Redesigning a nanobody against a bacterial HTH cro/C1-type protein

The target is a bacterial protein with a cro/C1-type helix-turn-helix domain, and the sequence used may be just one domain of it. The site combines its N-terminal segment, a short loop, and helical surfaces bearing both hydrophobic and acidic side chains.

Target sequence: MNMCNPPHPGEFITEIYLEPNGISGRHLAEKLGVAPSTLSRVLRSTYRVSPEMALRLSVAAGRSPESWLAMQGVYDLQVARRHVDLGQVGKLVFS

Starting nanobody: QVQLQESGGGLVQAGGSLRLSCTTSGFTSRWSTNSWFRQAPGEEREFVGAISYSDGSTDYADSVKGRFTISRDNAKNTFYLQMNSLKTEDTAVYYCAKARYVPDPSRPLFYDYWGQGTQVTVSS

The two are predicted to dock like this:
Amino acid sequence: MNMCNPPHPGEFITEIYLEPNGISGRHLAEKLGVAPSTLSRVLRSTYRVSPEMALRLSVAAGRSPESWLAMQGVYDLQVARRHVDLGQVGKLVFS
Amino acid sequence: QVQLQESGGGLVQAGGSLRLSCTTSGFTSRWSTNSWFRQAPGEEREFVGAISYSDGSTDYADSVKGRFTISRDNAKNTFYLQMNSLKTEDTAVYYCAKARYVPDPSRPLFYDYWGQGTQVTVSS
């Protein structure tokens, strides 16, 4: 099963952790130990979750770092599927 | 704060049917996935199937396709596993699981919450 609209990690953070708990982005940046501008880029979906950010998120908000990175990867793959033409891609033949 | 409770397990003869329920509590996101896993003694936990909260799409392990169906009742915070044409190989403890987001529904690693399990025994 593949989700039709997987979340960008920033959207997920906003809807799951910030909005339901009344937590500001500034407060989360403080807990993460990063500049508010760094977190703002992730929340607005203009910046990918790096391995370092995934580790920080896992401590501050939960989930494994692997889960955070996988969320980013699934989102990126769905975006790529909308734009990449695979019709000219051939399979290698192994003998 | 998030709790899952399975019910409906028991003893059933091969070829029979059984319906499991999992009642959930706590926060659910529009990306949430609910799933069933099972574990026979001495074996690793095996994926059975999953259902997406948002659109009800489902996915099943090959070993149960065509025999098992997952459905949900969001008003009751409950999802179900309908098991038909049961085989002795289906004997296991069945667990429900929930994640607010799961990139691969078949991987136990990605689930945040698990029920206690309910025993299903299929006799020949």

All structures and binding effects here were predicted by computation, and none was measured. Numbering runs sequentially along each chain, without an antibody scheme. Each mutant was made from, and compared with, the best design so far, called the working design.

1. P105I changed a CDR3 proline that rested against the target's Met1. The mutant came out ahead in the prediction and became the working design. Ile105 lay against the target's Met3 instead, while the binder's Trp31 and Tyr101 gained contact with the adjacent Cys4. A branched hydrophobic side chain may have settled the target's N-terminal segment into a better position.

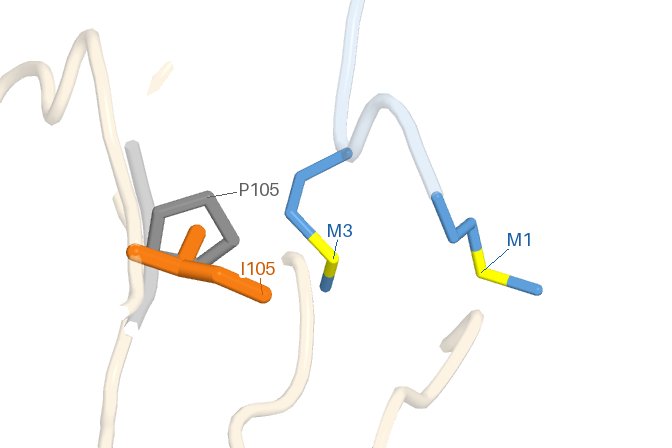
P105I near target Met1 and Met3, with the old side chain gray, the new one orange and target residues blue. These views use one predicted model apiece and draw its polar contacts as dashes; the text counts only contacts that most of the models share.

2. D112F replaced the CDR3 aspartate that formed a salt bridge with the target's Arg63. It was predicted to bind far worse, and no reliable complex emerged. In this setting, phenylalanine apparently could not make up for the lost charge pair.

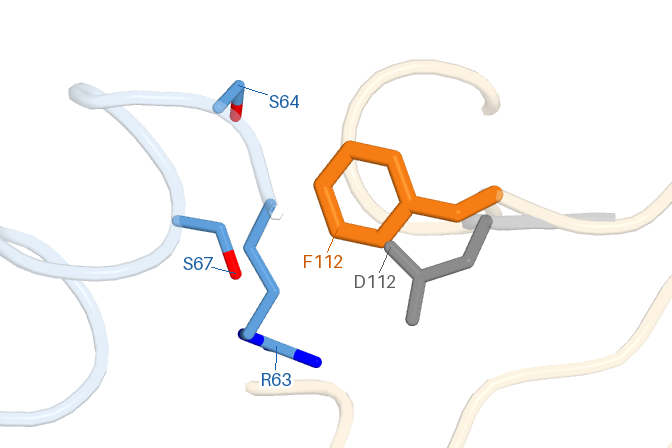
D112F overlaid on the earlier design's pose, with target Arg63, Ser64 and Ser67.

3. R30Y changed the CDR1 arginine that paired with the target's Glu11 and Glu15. This mutant fell far behind in the prediction and could not be placed with confidence. A neutral tyrosine forms neither salt bridge, which probably explains the drop.

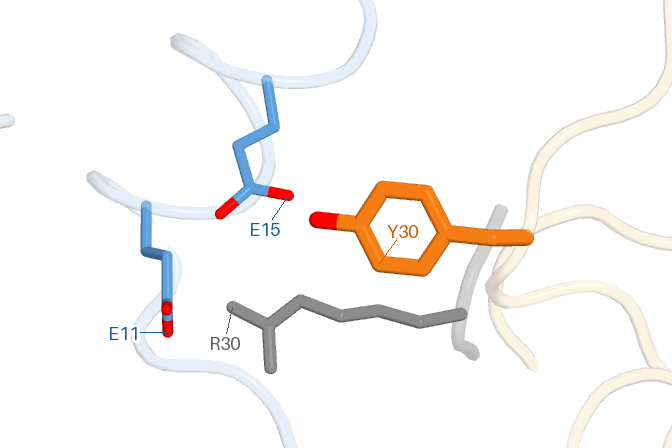
R30Y overlaid on the earlier design's pose, with target Glu11 and Glu15.

4. W31Y put a smaller aromatic in CDR1, where tryptophan touched the target's Cys4, Pro7, Glu11, Phe12, Glu15 and Ile16. Predicted binding was much worse, and the binding geometry was uncertain. Tyrosine likely could not span the N-terminal segment and neighboring helix as the double ring had.

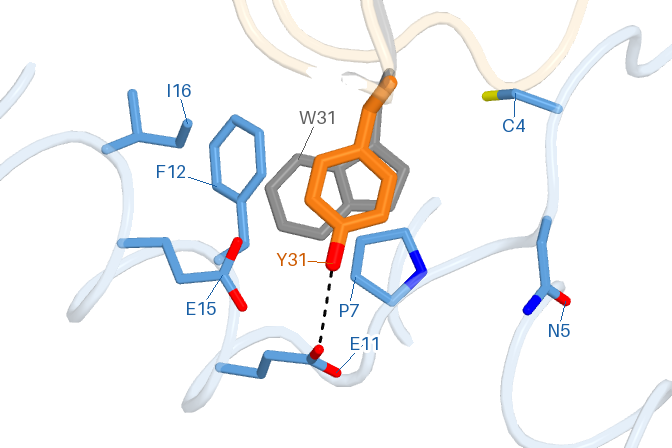
W31Y among target Cys4, Asn5, Pro7, Glu11, Phe12, Glu15 and Ile16.

5. S52R and P103L came together, changing a CDR2 serine against the target's Met3 and a CDR3 proline against its Ala70. The pair came out far behind in the prediction, without a dependable structure. Either larger side chain could have crowded the interface, but their effects could not be separated.

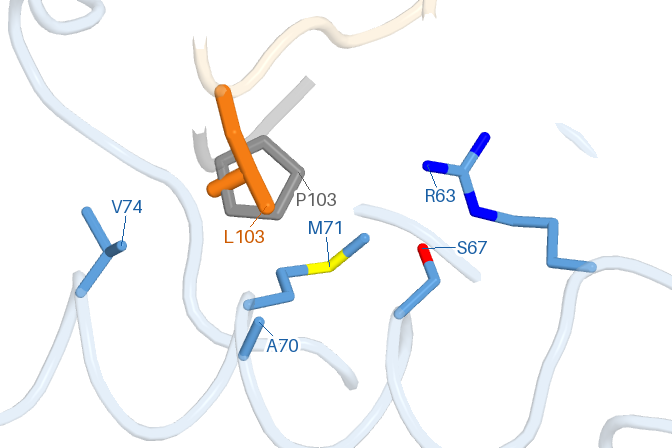
P103L with target Arg63, Ser67, Ala70, Met71 and Val74.

6. P103V changed only the proline resting on the target's Ala70. It was predicted to bind far worse, with no trustworthy placement. Since valine is close to proline in size, the ring's shape or its restraint on the CDR3 backbone probably mattered more than bulk.

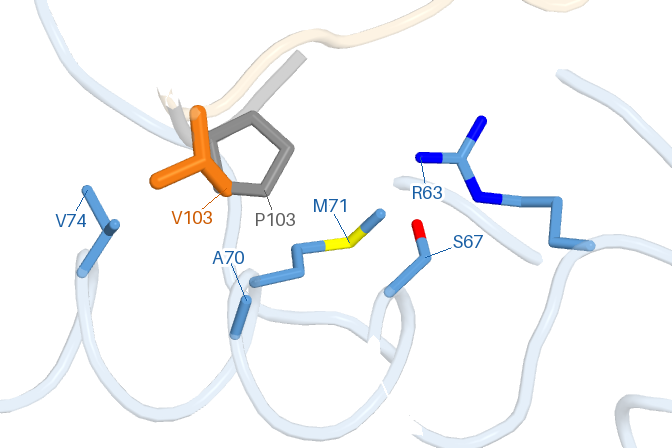
P103V with target Arg63, Ser67, Ala70, Met71 and Val74.

7. R30Y and D112E altered the residues salt-bridged to the target's Glu11 and Glu15 and to its Arg63, respectively. The prediction put this mutant far behind and left its contacts unresolved. R30Y had already done comparable harm alone, so this said little about glutamate at binder position 112.

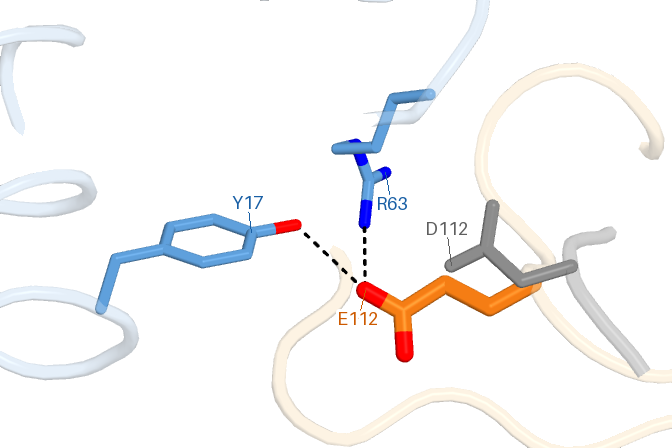
D112E with target Tyr17 and Arg63.

8. S52M lengthened the CDR2 side chain that touched the target's Met3. The mutant was predicted to bind worse. Met52 found no stable partner, the binder's Ile105 lost Met3, and its Trp31 and Tyr101 traded the target's Cys4 for Met3. The added length seems to have undone the arrangement that came with P105I.

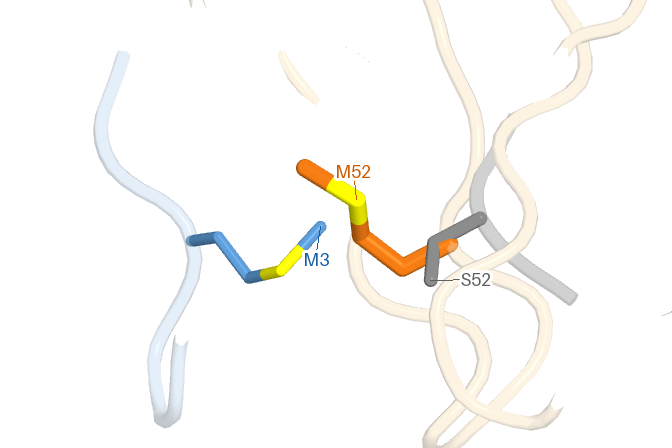
S52M with target Met3.

9. S29W put tryptophan in place of a CDR1 serine that only grazed the target's Ile16. It came out far behind in the prediction, yielding no convincing complex. There may have been too little room for a large ring, despite the hydrophobic neighbor.

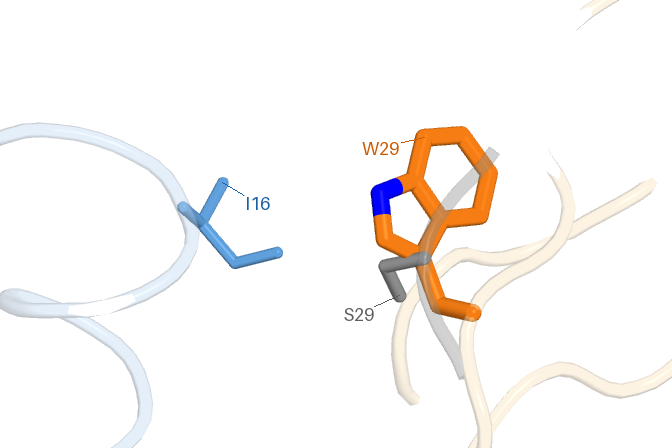
S29W with target Ile16.

10. I105M exchanged the isoleucine lying against the target's Met3 for a flexible, unbranched residue. Predicted binding was worse. Met105 touched the target's Met1, as proline had. The binder's Ser52 lost Met3, and its Trp31 and Tyr101 shifted from the target's Cys4 to Met3. This suggested that isoleucine's shape mattered beyond its hydrophobicity.

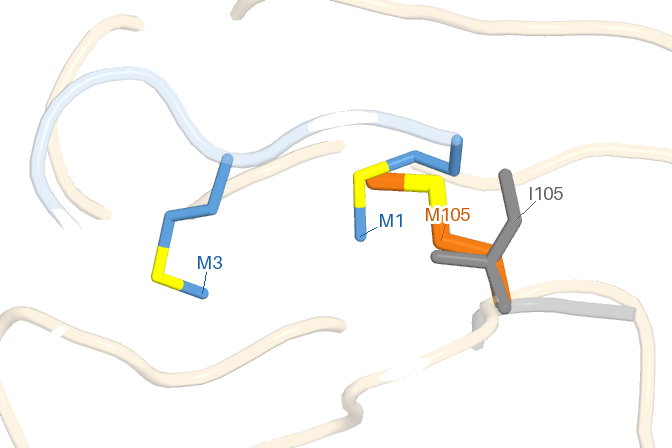
I105M with target Met1 and Met3.

11. D59I and D112K replaced two aspartates, one in CDR2 brushing the target's Met1 and Met3, the other paired with its Arg63. The mutant was predicted to bind far worse, and its orientation was unclear. Repulsion between the new lysine and Arg63 is plausible, although neither change was tested alone.

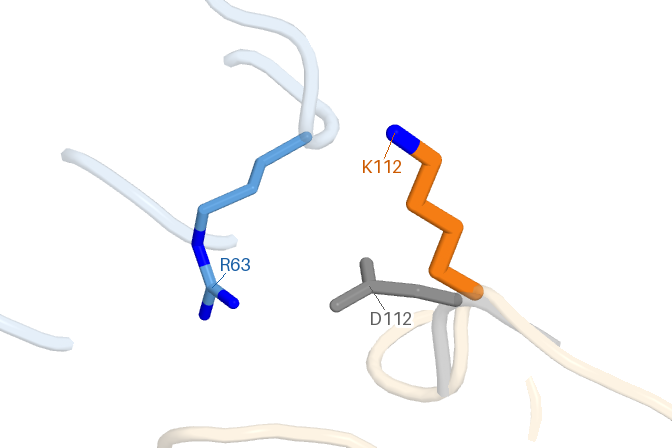
D112K overlaid on the earlier design's pose, with target Arg63.

12. Y101F was combined with D112Y in CDR3. Tyr101 had contacted the target's Cys4, Pro6, Pro7, Phe12 and Met71, and its backbone had hydrogen-bonded to Arg63, the salt-bridge partner of Asp112. The combination landed far behind in the prediction, with no reliable contacts to inspect. Given the D112F result, an aromatic at 112 might have been enough to cause this, leaving the value of Tyr101's hydroxyl unknown.

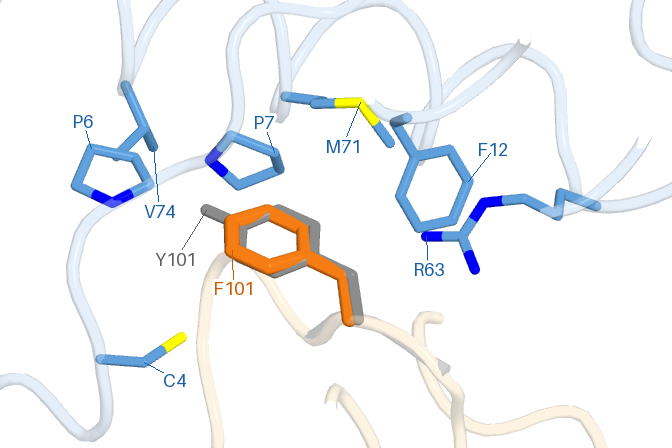
Y101F overlaid on the earlier design's pose, with target Cys4, Pro6, Pro7, Phe12, Arg63, Met71 and Val74.

13. S29F placed phenylalanine where serine lightly touched the target's Ile16. It was predicted to bind much worse, and no well-defined complex formed in the model. Together with S29W, this suggested that bulky aromatics do not fit here, or that the loop relies on serine for its shape.

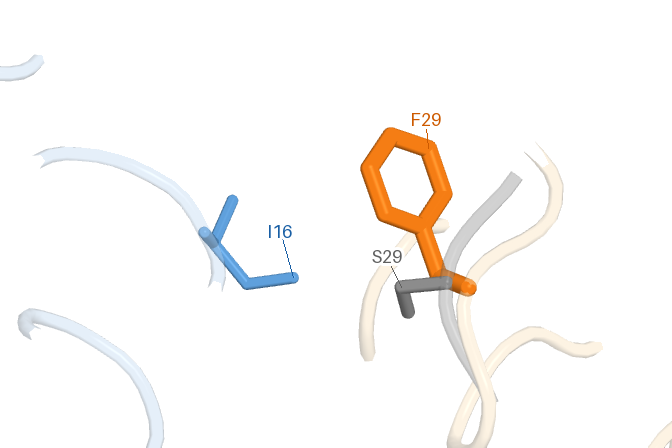
S29F with target Ile16.

14. D59V and F110T changed the aspartate skimming the target's Met1 and Met3 and the CDR3 phenylalanine covering its Glu66, Ser67 and Ala70. The mutant came out behind in the prediction. Val59 nestled against both methionines, but Thr110 made no lasting contact. The binder's Arg100 also lost the target's Phe12, and Tyr101 lost both Cys4 and its backbone hydrogen bond to Arg63. Removing the ring may have loosened CDR3, though the two changes were not separated.

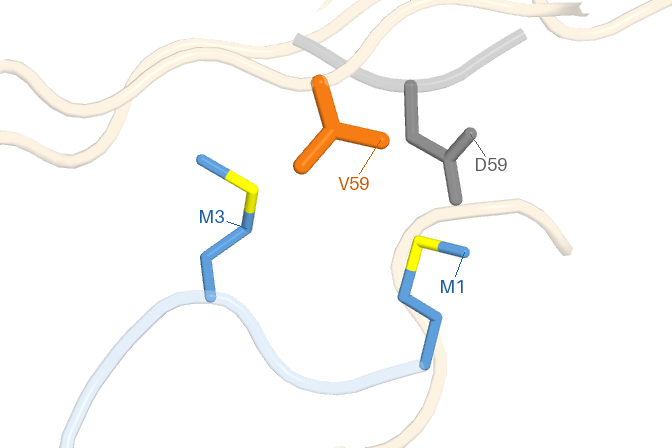
D59V with target Met1 and Met3.

15. R100L and D112F replaced the CDR3 arginine lying against the target's Phe12 and Ile16 and the aspartate paired with its Arg63. This mutant was predicted to bind better, and both changes entered the working design. Leu100 kept only the Phe12 contact, while Phe112 lay across the target's Arg63, Ser64 and Ser67. D112F alone had been far behind, so its effect depended on position 100. Perhaps removing the aspartate alone left the binder's Arg100 with an unbalanced charge near the target's Arg63, whereas replacing both allowed an uncharged surface to pack. R100L was never tried alone.

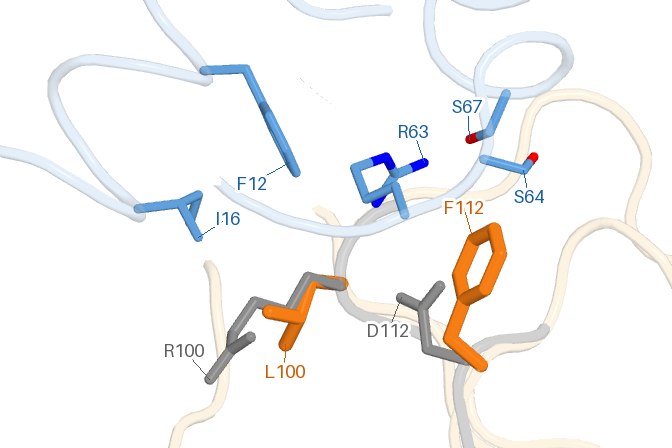
R100L and D112F with target Phe12, Ile16, Arg63, Ser64 and Ser67.

16. V102A trimmed a CDR3 valine that made only glancing contact with the target's Asn2. It came out ahead in the prediction and was kept. Ala102 had no consistent target contact, so the contacts do not explain the gain.

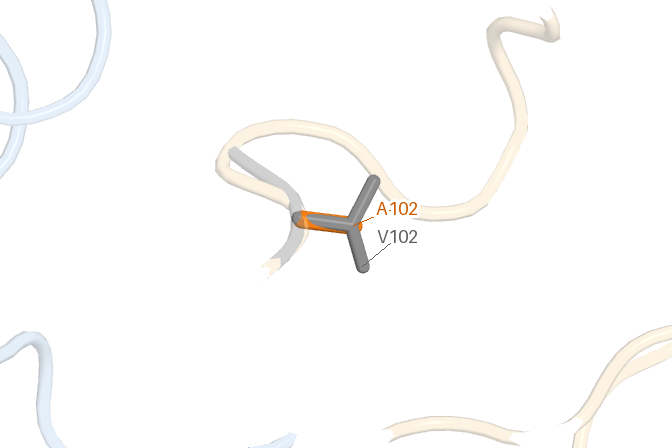
V102A, with no target residue close enough to be drawn.

The best design carried R100L, V102A, P105I and D112F. It was predicted to bind far better than the starting nanobody, with a confidently modelled interface.

Final sequence: QVQLQESGGGLVQAGGSLRLSCTTSGFTSRWSTNSWFRQAPGEEREFVGAISYSDGSTDYADSVKGRFTISRDNAKNTFYLQMNSLKTEDTAVYYCAKALYAPDISRPLFYFYWGQGTQVTVSS

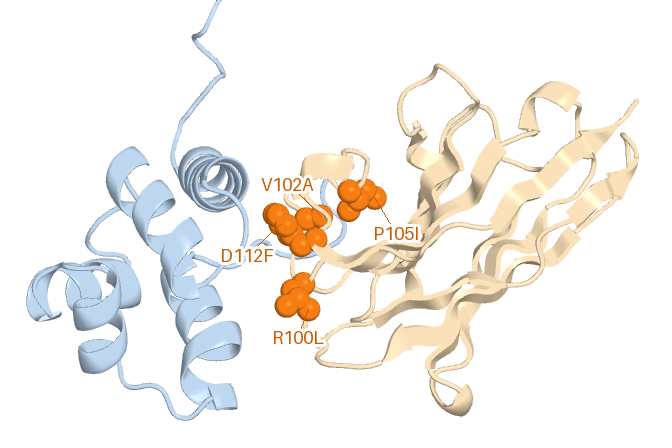
The final complex, with the target pale blue, the binder pale orange and side chains that differ from the start as orange spheres.

Against this target, the predictions favor a largely hydrophobic binding face with a well-placed positive charge. In CDR1, that means Arg30 for the target's Glu11 and Glu15, the broad ring of Trp31 between its N-terminal segment and helix, and Phe27, which was never varied, against its Ile16 and Pro20. In CDR3, they favor aromatic Tyr101 by the target's Pro7, Phe12 and Met71, with rigid Pro103 and aromatic Phe110 over its Ala70.

The target's N-terminus was best served by a small Ser52 and a branched Ile105 against Met3. In the final model, the binder's Asp104 and the backbone of Ile105 also hydrogen-bonded to the backbone of the target's Met1. Alanine was preferred to valine at binder position 102, and phenylalanine at 112 was favored only alongside Leu100.

The predictions argue against bulky residues at binder positions 29 and 52, against replacing Arg30, Trp31 or Pro103, and against giving up the salt bridge to the target's Arg63 while the binder still carries Arg100.